Mutating a minibinder against a biotin carboxyl carrier protein

A histidine, able both to stack against side chains and to form hydrogen bonds, sits near the start of a helix in the target, the biotin carboxyl carrier protein subunit of acetyl-CoA carboxylase from a Flavobacteriales bacterium. An 88-residue minibinder directed at this site was mutated stepwise, each variant being compared with the best design so far, the baseline. All structures and effects described here were predicted by computation, and none was measured in an experiment.

Target sequence: MYQIKIQGKVYQIELDDEQSNVAKVNGKSATHDIKNLGNGMYSVIKENKSYTVQVLKSNYEDKAFDIKVNGAKYKVKAKDRHDIILKELGLSGASGTKTKDLKAPMPGKVLELKAGLGDKIKENEPLIILEAMKMENILKASADGIIDAIEVKIGDSVEKNEVLIRFK

Starting binder: MKIFREEKRILRRIRRISRRIKRRRKGKNSLIFEIKSKFEDVLINKLERLVKKNKFKGSKKAKKLLKFLKEYEKELEDSDTVPPYPPP

Predicted complex (target, then binder):
């Protein structure tokens, strides 16, 4: 079972190893026909409608994908239960504390993300805008670094000391 | 050194899991299976890198990792015993 996030919405997906044309989406069975057209392109038929799918970017390490479906772009993030445990172990086992994680200094709501995954950032570069007590708080990089993970999205409520961004 | 012995045990278990996963792939060739195989390979690589980079300063992390590895092996065993499919 996978948890798939697209545009802030989460879907529960179950795949069948033996029947590649069958999946469950939020517990409901769905059938589709997928043909590989090559070069990251796929033709998908579902409920008598045709979709052209192009995989623009694949990151199997992070289970993150950029795809295009009939001209519309989507960022897809997948997670399974193993990824949750790996994150906990990585956090506990990351003895390389060269660059400190960016943590929320107070409870608030994420208004804006000014940097992306893998970005090379410099000290004092703005990274996140947080709304707290009806004030905008600009959270800046404490040192040069490269963004390893962004733990929050726009609209998330965060608590004091919650990790927002991890660096390499 | 206690830390090195635990690391060795954990790596051995990870490699046993890796071999089991690769045996299960024999004869399978669907798109879904290919994607899952890539996720599994990444998982194994991440576990090995984590163990090698993580100096395991305490048994708490080692216990947590061993618990995860045992659960994963059980998931693989349970998957092996599931009938391939019900009749149509």

In the starting model, the binder's second helix ran from target Y42 and L15, past Y60 and E61, to the target helix bearing the histidine, H82, along with I85, L86 and L89. The binder's third helix also lay against that target helix.

The first variant was L43F+K64I. Binder L43, in helix 2, rested on target H82 and L86, while K64, in helix 3, touched target L89 and formed a salt bridge with E88. The modelled interface improved, and both mutations were kept. F43 additionally reached target I85, I64 retained only L89, and the binder shifted. The larger ring may have covered the hydrophobic helix face better, although the mutations were not tested apart.

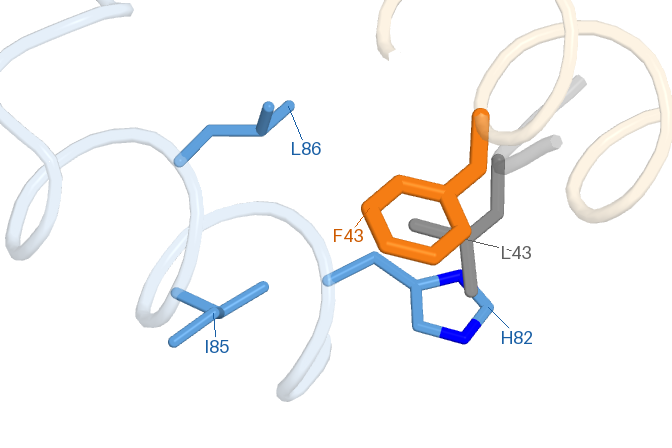
L43F beside target H82, I85 and L86, with the old side chain gray, the new one orange and target residues blue. Throughout, dashed lines are the polar contacts of just the one model drawn; only those that persist from model to model count as bonds in the text.

In K38R+F43Y+K61N, the new phenylalanine was replaced along with K38, which lay against target Y60, and K61, which hydrogen-bonded to the backbone of target L89. The predicted effect was negative. R38 stayed on Y60, but Y43 lost I85 and N61 had no lasting partner. Either a hydroxyl on a greasy surface or the missing hydrogen bond could have been responsible.

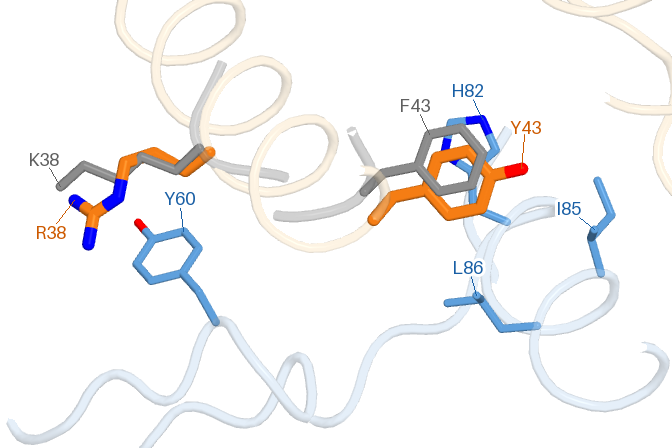
F43Y and K38R with target Y60, H82, I85 and L86.

K38R+D80E paired the same mutation beside target Y60 with one at a helix 3 position lacking steady contact. The prediction was essentially unchanged, so the baseline stood. Arginine met Y60 as lysine had, and binder E80 remained uninvolved, consistent with two swaps that preserved charge.

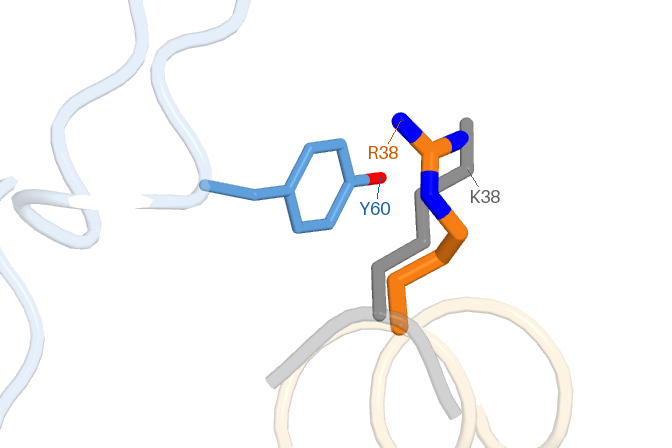
K38R next to target Y60.

F39M+K61A altered F39, which nestled among target Y2, Y60, K63 and F65, and K61, the backbone partner of target L89. This pair was predicted to destabilize the complex. M39 no longer reached F65, and A61 only grazed L89. A flexible methionine probably filled the aromatic pocket less well than a ring, though the lost hydrogen bond may also have mattered.

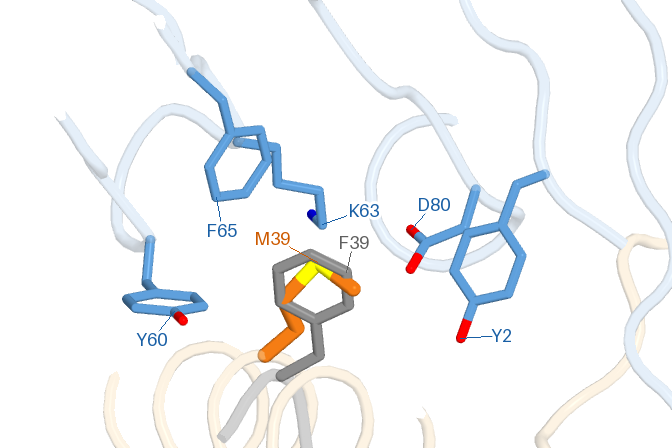
F39M among target Y2, Y60, K63 and F65.

E40H+L50Y+K52R changed three residues of helix 2. E40 had skimmed target H82, L50 had leaned on target L91, and K52 had no regular partner. The combination was expected to help and became the baseline. In a shifted pose, H40 settled against H82, Y50 spanned L91 and S95, and R52 brushed target I146, while binder R49 gained a hydrogen bond to the backbone of target G96. Tyrosine, a ring with a polar tip, plausibly suited this partly polar loop, but no single mutation could be credited.

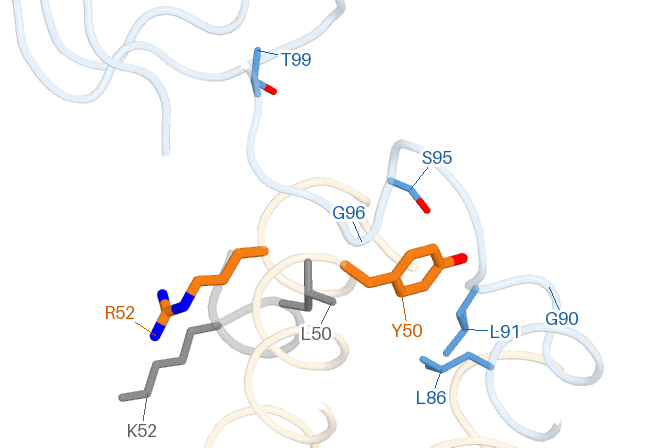
L50Y and K52R near target L86, L91, S95 and G96.

Next came K46Y+Y85F. Binder K46 donated a hydrogen bond to the backbone of target E61, despite the nearby positive charge of target K63, and Y85, in the binder's tail, made no steady contact. The modelled interface deteriorated sharply. Y46 turned to target L86 and L91, F85 met target R81, and the salt bridge from binder R49 to E61 disappeared. The new packing apparently could not replace the polar links to E61.

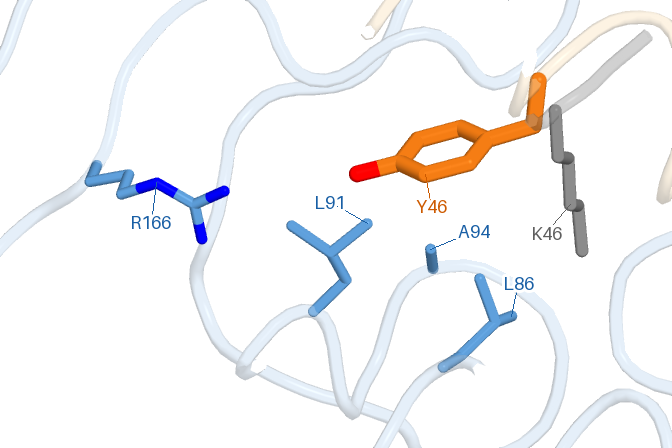
K46Y with target L86, L91 and A94, the old binder laid onto the new pose.

L31I+K38R changed a leucine that touched target Y42 and the lysine on target Y60. The predicted effect was positive, and both mutations were carried forward. I31 contacted target I34 as well as Y42, R38 kept Y60, and binder F39 and F43 picked up target A78 and I85, respectively. Since K38R had looked neutral alongside D80E, a better fit of the branched isoleucine was the likelier explanation, though it was not isolated.

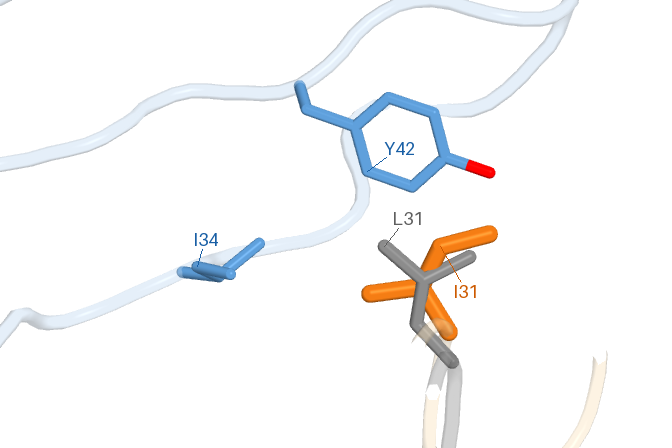
L31I beside target I34 and Y42.

V42G removed a small hydrophobic side chain that sat against target Y60 and E61. It was expected to hurt. Glycine scarcely reached E61, the binder moved, and the contacts just gained by F39 and F43 were lost. Valine probably served as a spacer that filled the interface, and glycine also tends to weaken helices.

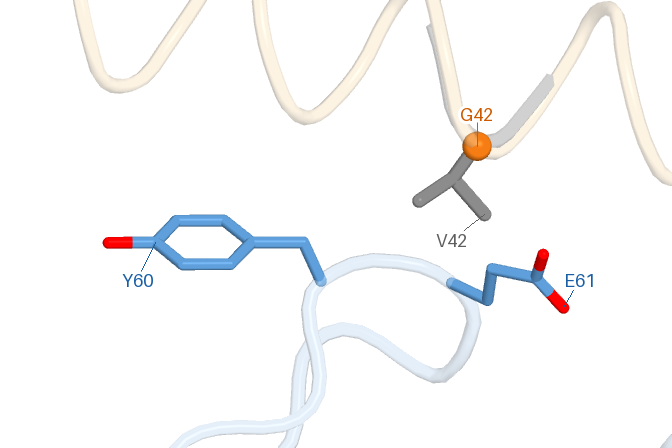
V42G beside target Y60 and E61.

Y50L+F68D replaced two binder rings, Y50 on target L91 and F68, in helix 3, on target I85. The variant was predicted to destabilize the complex severely. L50 moved to target L89, and D68 found no stable partner. A carboxylate is a poor match for isoleucine, which suggests a cost at position 68, but reverting position 50 may have added to it.

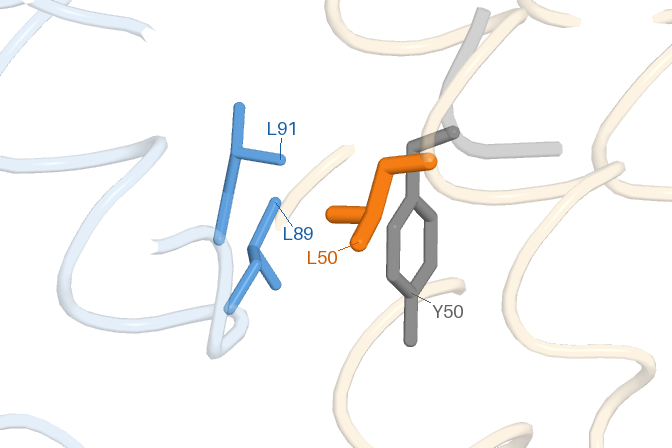
Y50L with target L89 and L91.

Y72L exchanged the helix 3 tyrosine that hydrogen-bonded to target H82. The predicted effect was strongly negative. Leucine made no lasting contact, and the pose shifted. Because this mutation stood alone, it showed the value of the tyrosine in the model, presumably for both its reach and its hydroxyl.

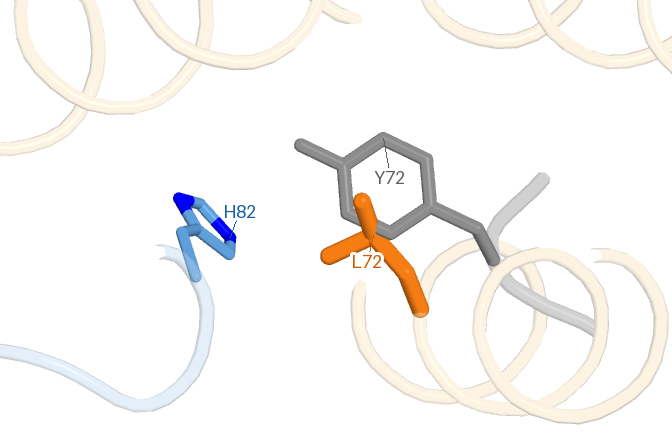
Y72L next to target H82.

In K36R+F39R, arginines replaced K36, which touched target L15 and paired with D17, and F39, in the pocket around target Y2 and F65. This was expected to hurt greatly. The binder could not be placed reliably, so no new contacts could be read. Forcing a charge into an aromatic pocket beside target K63 was a plausible cause, but only a conjecture.

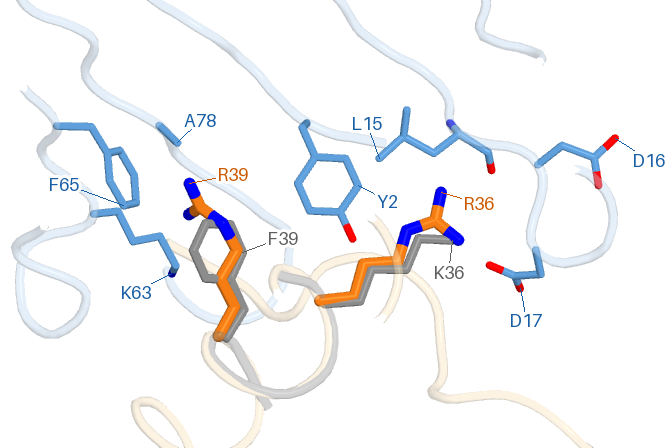
F39R and K36R laid onto the earlier pose, with target Y2, L15, D17, K63 and F65.

K46R+Y72Q+Y85H revisited the binder's hydrogen bonds to the target, from K46 to the E61 backbone and from Y72 to H82, together with the unengaged Y85. The modelled interface deteriorated markedly. R46 kept its backbone bond and formed a salt bridge with E61, while binder R49 lost its own. Q72 bonded to target R81 instead of H82, and H85 stayed free. As with Y72L, losing the tyrosine on H82 may have been costly, even with new polar contacts in its place.

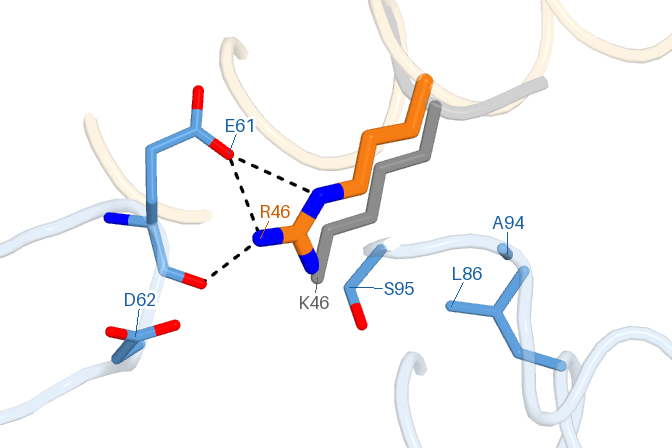
K46R near target E61, D62 and L86.

F43Y+R49L added a hydroxyl to the ring lying on target H82, I85 and L86, and removed the arginine that paired with target E61 and touched K98. A large negative effect was predicted. Y43 again lost I85, and L49 had no steady contact. Both variants containing Y43 had thus fared poorly, and the missing salt bridge may explain the greater loss here.

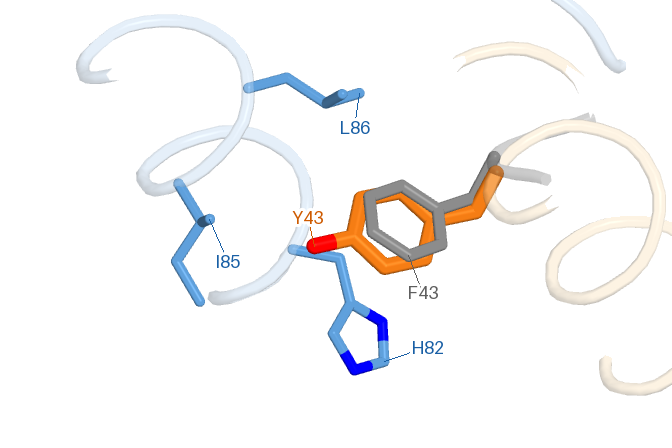
F43Y against target H82, I85 and L86.

K53H+P88T involved positions in helix 2 and the tail that had no persistent target contact. The predicted effect was neutral, and the baseline was retained. H53 just reached target S95, and T88 skimmed target R81 and E88. Hydrogen bonds appeared elsewhere, as did a close approach of like charges, so additional contacts brought no evident gain.

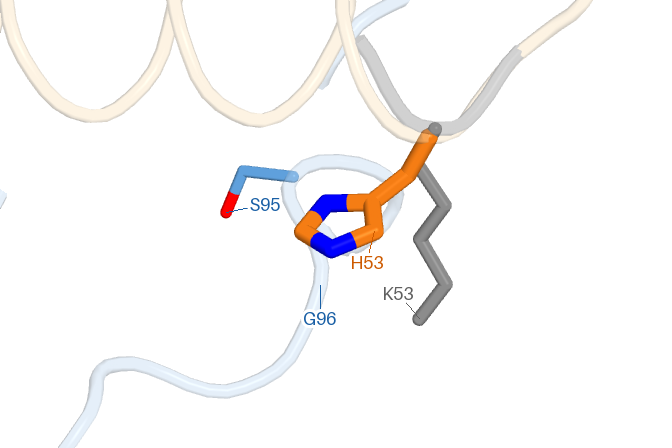
K53H near target S95 and G96, the old binder laid onto the new pose.

H40Q replaced a binder histidine that both lay against target H82 and hydrogen-bonded to it. The mutation was predicted to stabilize the complex and was adopted. Q40 hardly touched H82, so its own contacts did not explain the gain. However, binder Y72 now packed against H82, F39 reached target D80, and Y50 regained target S95. Glutamine may have left room for these rings to settle.

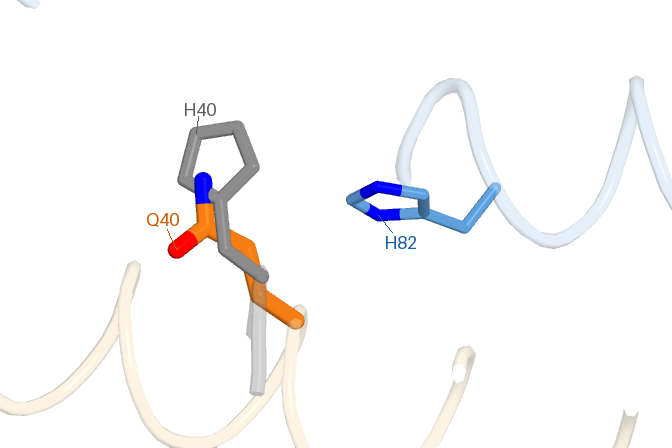
H40Q next to target H82.

V42G was then tried on the new baseline, where the valine still met target Y60 and E61. Once more the modelled interface deteriorated. Glycine made only glancing contact with E61, and binder F39, R49 and Y50 lost their contacts with target D80, K98 and S95, respectively. The repeat supported the idea that valine helped seat the surrounding helix.

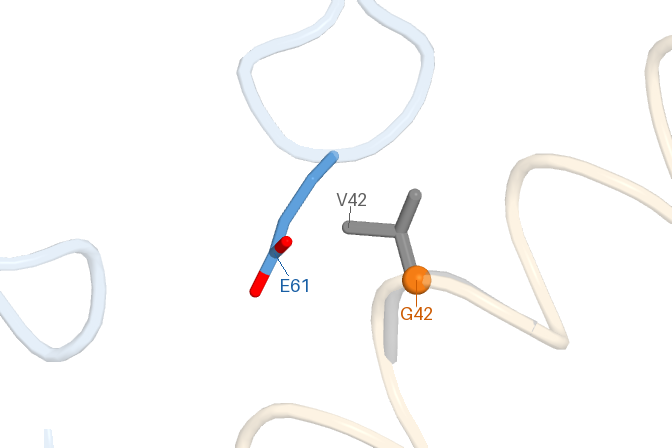
V42G beside target E61, the old binder laid onto the new pose.

The best design overall was therefore the H40Q variant, which differed from the start by L31I+K38R+E40Q+L43F+L50Y+K52R+K64I. Its interface was modelled with confidence and was predicted to be far better than the original.

Final binder: MKIFREEKRILRRIRRISRRIKRRRKGKNSIIFEIKSRFQDVFINKLERYVRKNKFKGSKKAKILLKFLKEYEKELEDSDTVPPYPPP

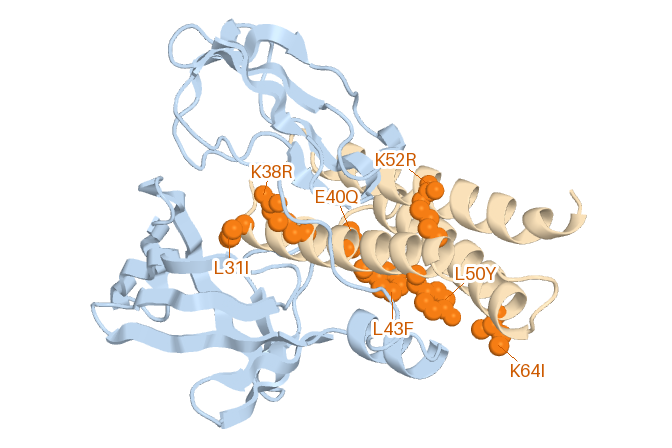
The final complex, with the target pale blue, the binder pale orange and the side chains that differ from the start as orange spheres.

For this target, the predictions favored a hydrophobic stripe along binder helix 2: isoleucine at 31 against target I34 and Y42, phenylalanine at 39 among target Y2, Y60 and F65, valine at 42 against target Y60, and phenylalanine at 43 across target H82, I85 and L86. Tyrosine at 50 extended the stripe to the target loop from L91 to S95. From helix 3, they favored phenylalanine at 68 on target I85 and tyrosine at 72 bonded to target H82, with glutamine preferred to histidine at nearby binder position 40. Target E61 was best served by lysine at 46 on its backbone and arginine at 49 on its carboxylate.

The predictions most directly disfavored glycine at binder position 42 and leucine at 72. Evidence from combined mutations also argued against charges at 39 or 68, methionine at 39, a hydroxyl at 43, shortening K61, and giving up the polar links to target E61.